# A helical minibinder against a CheW-like domain

The target was a CheW-like domain-containing protein from Pseudomonadota. Its site comprised several strands, the neighboring loops and part of a helix near the C-terminus. All structures and binding outcomes described here were computed, and none came from an experiment.

Target sequence: MSDAHLTQLLTQRREISADVVNVDEPLHQLVLVQIGDQSFAFLGKHIREILVRPTVYFVPGCPESMEGVINLRGSIESVIRLHGLLQVASQSASDQSGFVLMGETEQLTSGIRVEALIDMIEVVESGLQPPPSSLPIHLTPYVSHIVSYQHKPVAVLSLQQLFADYAQGLG

Starting binder, 69 residues: DDEAREAIAQFIEVAFELGFDNVPDILEVASLWVKHLGESPDEFREAFIEAYADEEEERRRRRRFRKRR

Predicted starting complex, target first:
């Protein structure tokens, strides 16, 4: 996804939010990403910012799930891979995607490496469907909802649960 | 155990080389991944304090050596 495309998406998101003045049903911002060869979504309220091609400094001896650290305006922040928890393989593509999502939950802040930023959309609460019983067992703790995107289901991930499990040594 | 201590020491060295000096921030980042190395929170805290003190002393030696030039 190019920088011009990202800017357009952010502008469209802002315009959509401005039009929501009289609806009783809450709106939810979603950040759609590619992790491994699969698409997922995060709730926008948990994504503080999106970094494009940040410099990530490798730290020897850390687990493979930790890509390294970044300097975010003078603060040290980790960059981790959620691929182990989600049981998806890292794509060996070049670093042209270059996206790190700065995720923040009540207890943890960390960058999340994703292969691609697909879209940023807004959905009404009724568009967040419960996960199906056919969901693979390893995803059950991490998928809070399903949303339809371009006629395909996309799993909405619980960043709170992913960060909690990662910090406990899972993945 | 020794691998985890070495990883913590390397992490602290990298953090100092990059100019980070806020100990609580460095500790918070390391705390995110320490269990992946098999360390308990208490053992991690002890290893971190020891590694931090070692790196701080090494930086004092380097400053004294440079000053003598």
């Amino acid at each position: 996804m190019s920088d011009a495309h990202l800017t357009q998406l952010l502008t469209q998101r802002r315009e959509i939010s401005a039009d929501v003045v009289n609806v009783d049903e809450p709106l939810h911002q979603l950040v759609l990403v590619q992790i491994g060869d699969q698409s997922f979504a995060f709730l926008g309220k948990h994504i503080r910012e999106i970094l494009v091609r940040p410099t990530v400094y490798f730290v020897p001896g850390c687990p493979e799930s930790m890509e390294g650290v970044i300097n975010l305006r003078g603060s040290i922040e980790s960059v981790i891979r959620l691929h182990g928890l989600l049981q998806v393989a890292s794509q060996s593509a070049s670093d042209q995607s270059g996206f790190v999502l700065m995720g923040e939950t009540e207890q943890l802040t960390s960058g999340i490496r994703v292969e691609a930023l697909i879209d940023m959309i807004e959905v009404v609460e009724s568009g967040l469907q419960p996960p199906p019983s056919s969901l693979p067992i390893h995803l059950t703790p991490y998928v809070s909802h399903i949303v339809s995107y371009q006629h395909k289901p996309v799993a909405v991930l619980s960043l709170q649960q992913l960060f909690a499990d990662y910090a406990q040594g899972l993945g | 155990d020794d691998e985890a201590r070495e990883a913590i020491a390397q992490f602290i060295e990298v953090a100092f080389e990059l100019g980070f000096d806020n100990v609580p921030d460095i500790l918070e980042v390391a705390s995110l991944w320490v269990k992946h190395l098999g360390e308990s929170p208490d053992e991690f805290r002890e290893a971190f304090i020891e590694a931090y003190a070692d790196e701080e002393e090494e930086r004092r030696r380097r400053r004294r050596f440079r000053k003598r030039r």

In each trial, changes were made to the best binder so far, called the parent sequence, and the variant was compared with it.

## The second helix and the loop beyond it

The first trial, L32W, was predicted to bind far worse than the parent sequence. The binder's Leu32 had rested against the target's Leu108, Tyr166 and Ala167, whereas the tryptophan variant could not be placed reliably. The indole was probably too bulky for this patch.

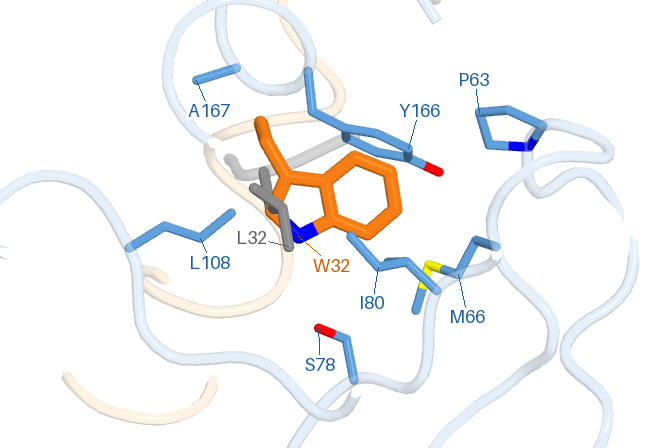
L32W near the target's Leu108, Tyr166 and Ala167, with the old side chain gray, the new one orange and target residues blue. Dashes in these pictures mark polar contacts in a single prediction; some don't hold up in repeat predictions, and the text doesn't count them.

The complex with the K35V variant was modelled as about as tight as that of the parent sequence, which was kept. Valine touched the target's Gln168 just as lysine had, suggesting that the charge was dispensable. Elsewhere, the binder's His36 gained a hydrogen bond to target Ser65, while its Ala7 left target Gly61.

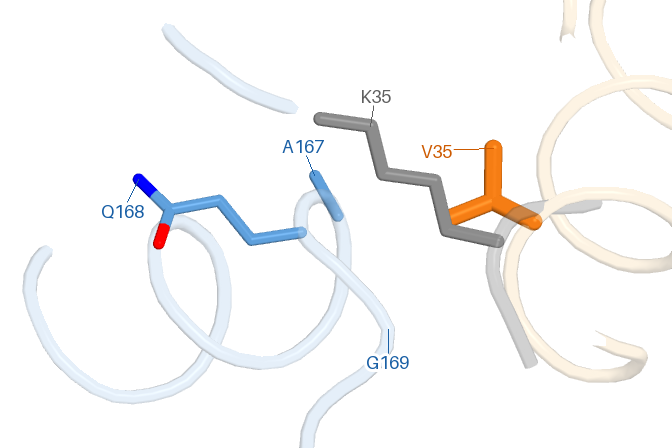
K35V beside the target's Ala167, Gln168 and Gly169.

Next, F11V+K35A+H36I sharply lowered predicted binding. The binder's Phe11 had covered the target's Val59, Val69 and Ile76, its Lys35 had touched Gln168, and its His36 had hydrogen-bonded to the backbone of Tyr166. No dependable complex emerged. Losing the phenyl ring or the hydrogen bond could each have mattered, but the trial did not separate them.

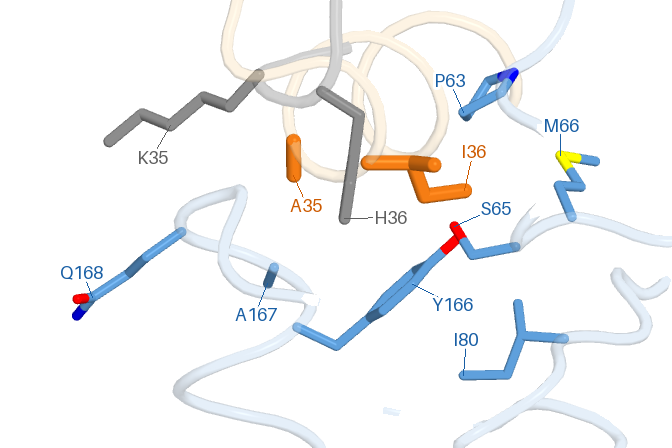
H36I and K35A near the target's Pro63, Tyr166 and Gln168, with the variant overlaid on the earlier pose.

W33H was predicted to bind better and became the parent sequence. Tryptophan had lain against the target's Cys62, Pro63 and Met66. Histidine kept Met66, reached Tyr166, and formed hydrogen bonds with both Ser78 and Tyr166. A small ring with polar nitrogens apparently suited a spot where hydroxyl groups bordered hydrophobic surface. The binder's Phe11 also gained target Met66 and its His36 bonded to Ser65, although its Leu37 lost Pro63.

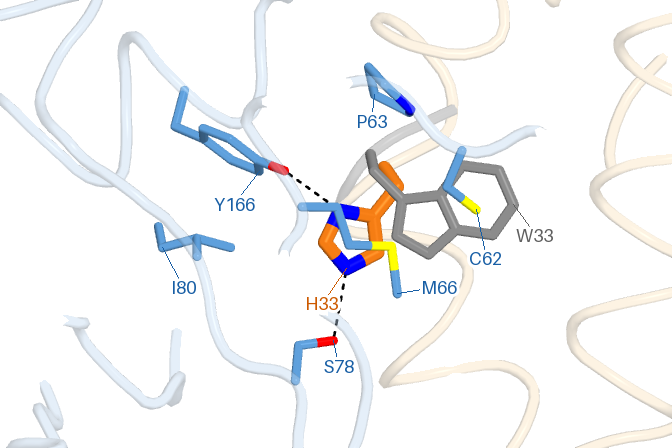
W33H among the target's Pro63, Met66, Ser78 and Tyr166.

## Along the two contacting helices

The E3R variant formed a complex of about the same computed strength and was not retained. Neither side chain made lasting contact with the target, which probably explained why reversing the charge mattered so little.

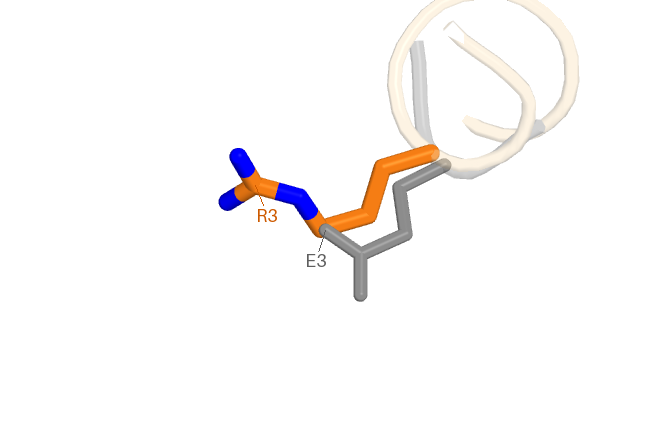
E3R, with no target residue near enough to be drawn.

Here L18I+V29T+R61A greatly weakened predicted binding. The binder's Ile18 still met target Tyr57, and its position 61 touched nothing on the target before or after. Thr29 kept the target's Ile76 and Ser78 but lost Glu77, while the binder's Phe11 slipped off Ile76 and its His36 lost the bond to Ser65. A hydroxyl beside hydrophobic Ile76 may have been costly, though no change was isolated.

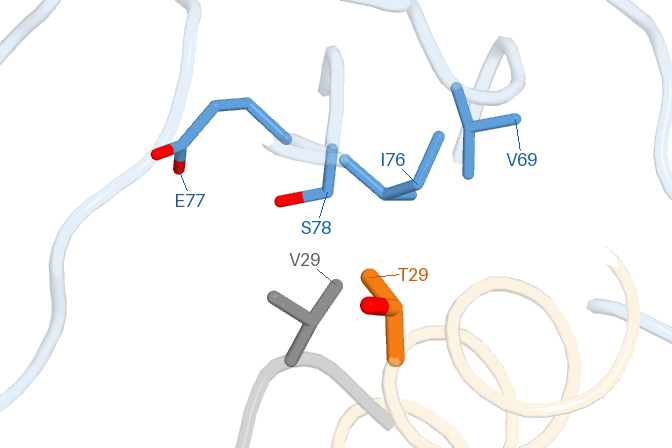
V29T facing the target's Val69, Ile76, Glu77 and Ser78.

V14S was far worse than the parent sequence in the prediction. The binder's Val14 had sat against target Val59, and with serine the binding mode became uncertain. A small polar group presumably made a poor cover for that hydrophobic side chain.

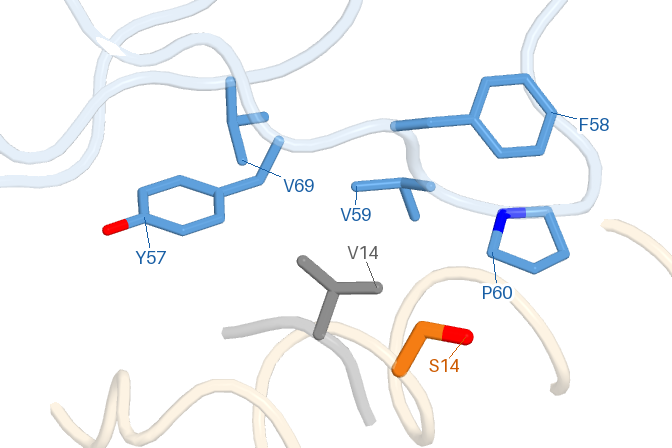
V14S near the target's Tyr57, Val59 and Val69.

The complex with L18E+F20W+H33Y was expected to be much looser, and no credible arrangement was found. The changes put a charge against the target's Tyr57, enlarged the ring lying on its Asn71 and Gly74 to Ile76, and removed the histidine bonded to its Ser78 and Tyr166. Any of these could have been responsible.

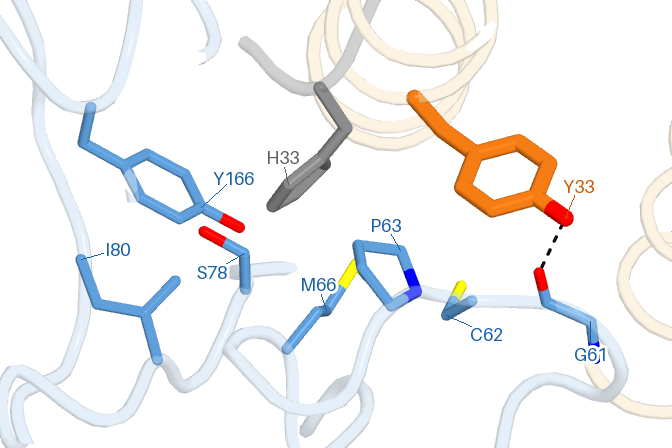
H33Y among the target's Met66, Ser78, Ile80 and Tyr166.

## The first helix and the target's proline-glycine loop

Q10N raised predicted binding and was carried forward. Glutamine had simply leaned on the target's Pro60. Asparagine kept that contact and added a hydrogen bond to the proline's backbone. Being one methylene shorter, it probably held its amide at a better distance from the carbonyl, with less flexibility to lose.

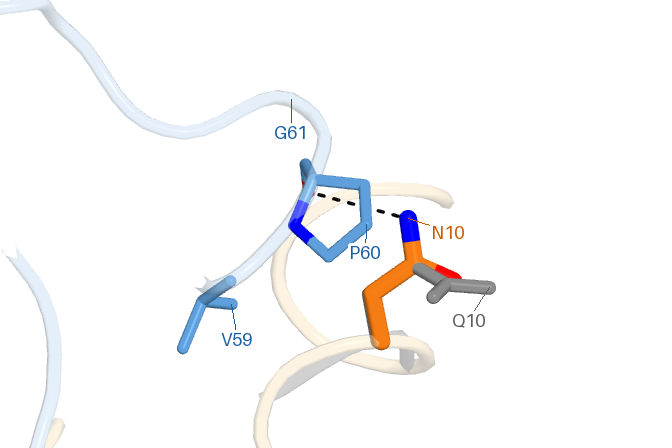
Q10N beside the target's Val59, Pro60 and Gly61.

A7S was computed to be worse than this new parent sequence. Alanine's methyl group had nestled against target Gly61, and serine instead hydrogen-bonded to that residue's backbone. The bond may not have repaid the cost of stripping water from the hydroxyl, or serine's weaker preference for a helix.

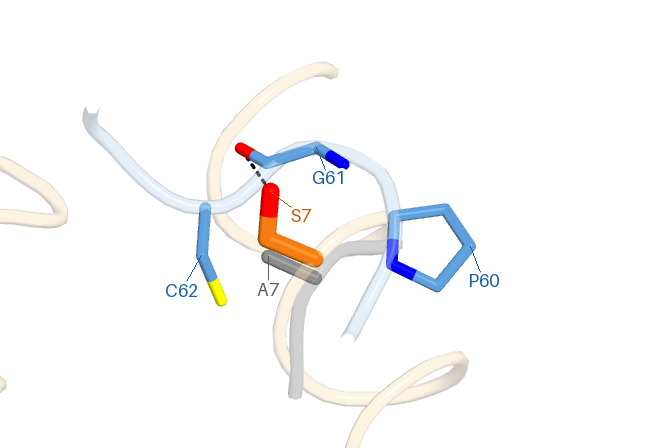
A7S next to the target's Pro60, Gly61 and Cys62.

## The edges of the interface

The L32E variant was predicted to bind much less tightly. Glutamate retained only Leu108 from leucine's patch on the target, giving up Tyr166 and Ala167. The binder's Val29 also lost target Glu77 and Ser78, and its Lys35 lost Gln168, although its His33 settled against Ser78. A carboxylate on this nonpolar surface seemed to unsettle much of the second helix.

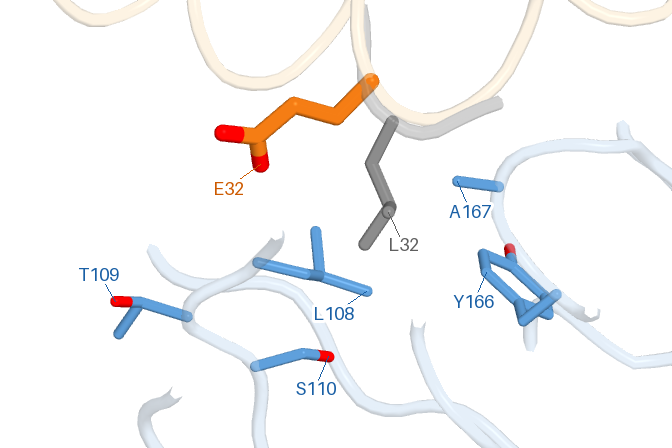
L32E near the target's Leu108, Tyr166 and Ala167.

Tried again in the current parent sequence, E3R kept predicted binding steady and was left out. The position still had no stable partner on the target.

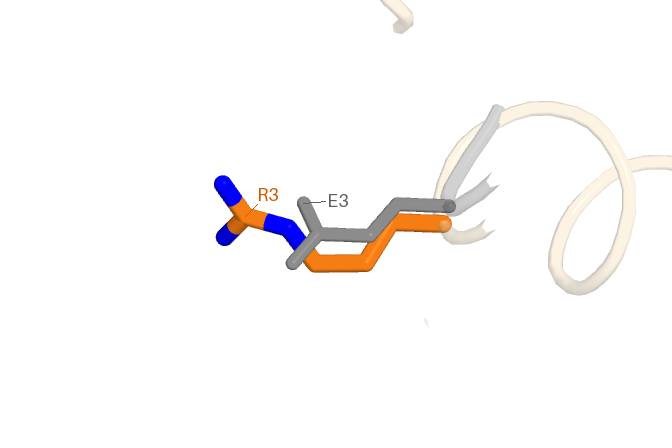
E3R, again with no target residue within drawing range.

H36F was modelled as worse than the parent sequence. Histidine had touched the target's Pro63, Tyr166 and Gly169, with hydrogen bonds to Ser65 and the backbones of Tyr166 and Leu170. Phenylalanine held none of these, and the binder's Leu32 lost target Ala167. Without ring nitrogens, the side chain apparently had little to keep it there.

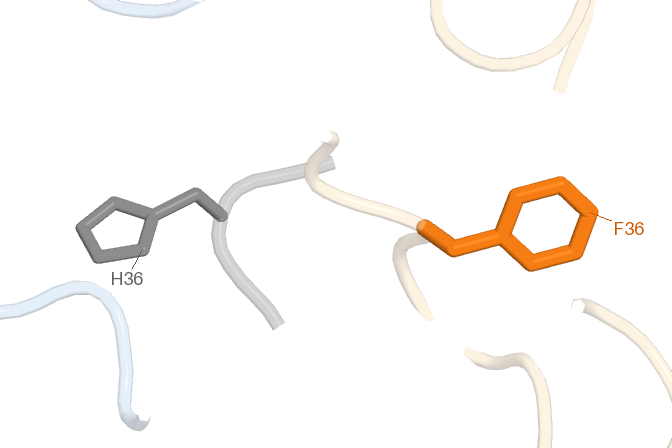
H36F, with the old binder overlaid on the new pose and no target residue close enough to show.

## The loop between the helices and the target's strands

The complex with A7L+F20Y+L32W was predicted to be far weaker. The binder's Leu7 reached target Cys62 as well as Gly61, but its Tyr20 lost Asn71, its Val29 lost Glu77, and its Trp32 exchanged Tyr166 and Ala167 for Gln107. Since L32W had fared badly alone, it could have accounted for the drop, leaving the other changes unjudged.

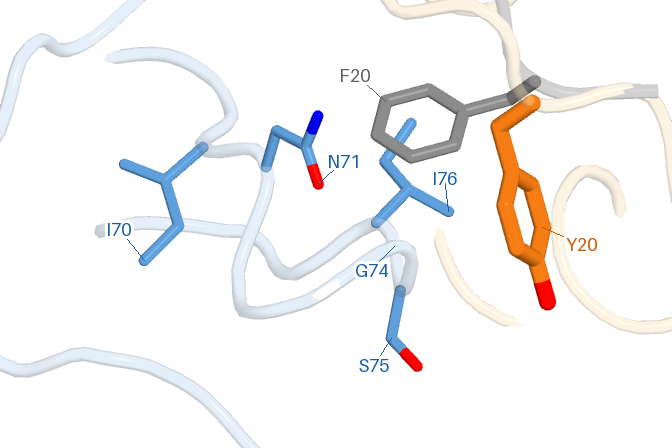
F20Y alongside the target's Asn71, Gly74, Ser75 and Ile76.

L18I+F20V+D25N improved predicted binding, and all three changes entered the parent sequence. The binder's Ile18 extended from target Tyr57 to Ile70, Asn71 and Ile76, and its backbone hydrogen-bonded to Asn71. Val20 gave up Gly74 but kept phenylalanine's other partners. Where Asp25 had only grazed target Ile76, Asn25 bonded to its backbone and lay against Ser75.

The binder's Phe11 also gained target Cys62 and its His33 gained packing against Ser78, while its Val29 lost Glu77 and Ser78 and its Leu32 lost Tyr166. Ile18 had shown no such reach when Phe20 was present, so the smaller valine may have let the loop approach the strands. Credit nevertheless belonged to the set.

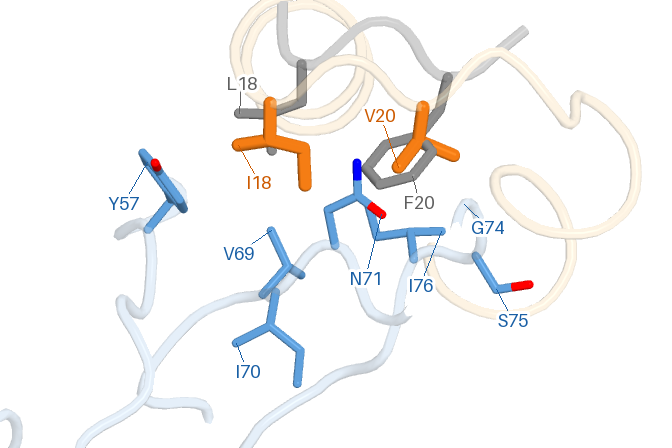
F20V and L18I against the target's Tyr57, Ile70, Asn71, Ser75 and Ile76.

E6R was about equivalent to the parent sequence in computed binding and was not adopted. Like position 3, this position on the binder's first helix stayed clear of the target with either charge.

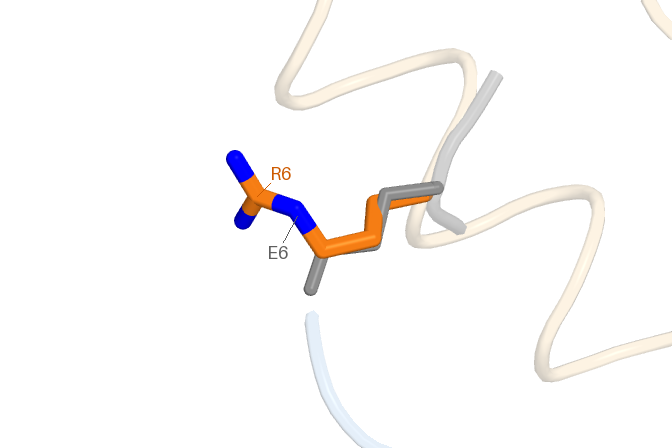
E6R, with no target residue nearby to draw.

The F11N+E17R+V20I variant was expected to bind far less tightly and yielded no trustworthy complex. The binder's Phe11 had by then spanned the target's Val59, Cys62, Met66, Val69 and Ile76. Its Glu17 had no steady partner, and V20I added just one carbon. Placing an amide in that hydrophobic cluster was the likeliest cause, though it was not tested alone.

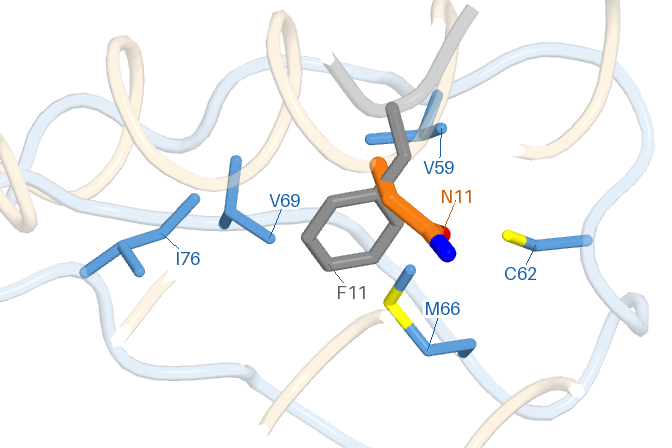
F11N among the target's Val59, Met66, Val69 and Ile76, with the variant overlaid on the earlier pose.

Here V20I+V29L+L32V left predicted binding about level, so the parent sequence stood. The binder's Ile20 recovered target Gly74, its Leu29 recovered Glu77 and Ser78, and its Val32 kept Leu108. Meanwhile, its Phe11 lost Ile76, and its Asn25 traded packing on Ser75 for a hydrogen bond. These aliphatic exchanges seemed to redistribute contact without net benefit.

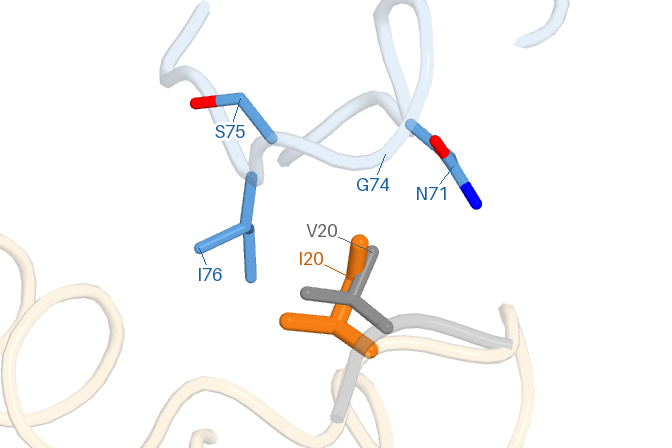
V20I beside the target's Asn71, Gly74, Ser75 and Ile76.

N25L was predicted to be far worse, with no well-defined binding mode. Asparagine had lain on the target's Ser75 and bonded to the backbone of Ile76. Leucine, similar in size, could not make that bond, which suggested that this stretch of strand needed a polar partner.

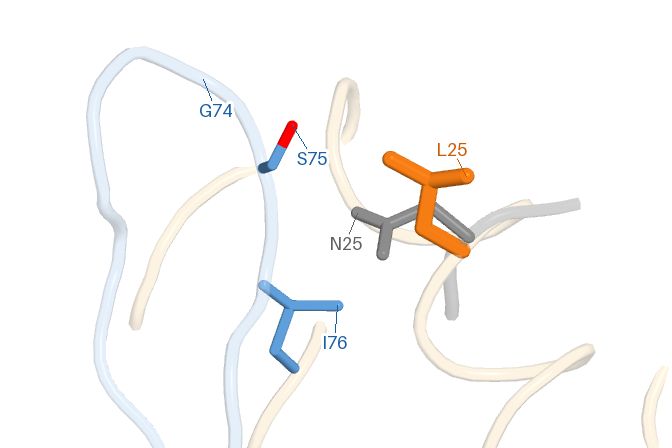
N25L near the target's Gly74, Ser75 and Ile76, with the variant overlaid on the earlier pose.

## The interface as a whole

The best design carried Q10N+L18I+F20V+D25N+W33H. It was predicted to bind far better than the starting binder, with a confidently modelled interface.

Final sequence: DDEAREAIANFIEVAFEIGVDNVPNILEVASLHVKHLGESPDEFREAFIEAYADEEEERRRRRRFRKRR

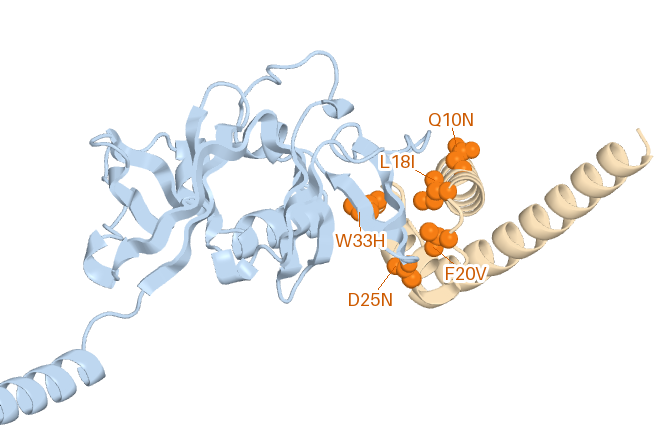
The whole final complex, with the target pale blue, the binder pale orange and the side chains that differ from the start as orange spheres.

The predictions favored a hydrophobic center on the binder: Phe11 over the target's Val59, Met66, Val69 and Ile76, Val14 against Val59, and Ile26 and Val29 against Ile76. Aliphatic residues at binder positions 18 and 20 fitted along the target's strands, and a modest aliphatic side chain at 32 suited Leu108.

Around that center, they favored compact hydrogen-bonding side chains: the binder's Asn10 for the backbone of target Pro60, Asn25 for the backbone of Ile76, and His33 for Ser78 and Tyr166. Alanine was preferred to serine at binder position 7. Histidine was preferred to phenylalanine at 36, although it was not among the final design's steady contacts. Binder positions 3, 6 and 35 tolerated the changes tried.

The predictions argued against tryptophan or glutamate at 32, serine at 14 and leucine at 25. On the evidence of combined changes only, they also discouraged giving up the aromatic ring at 11.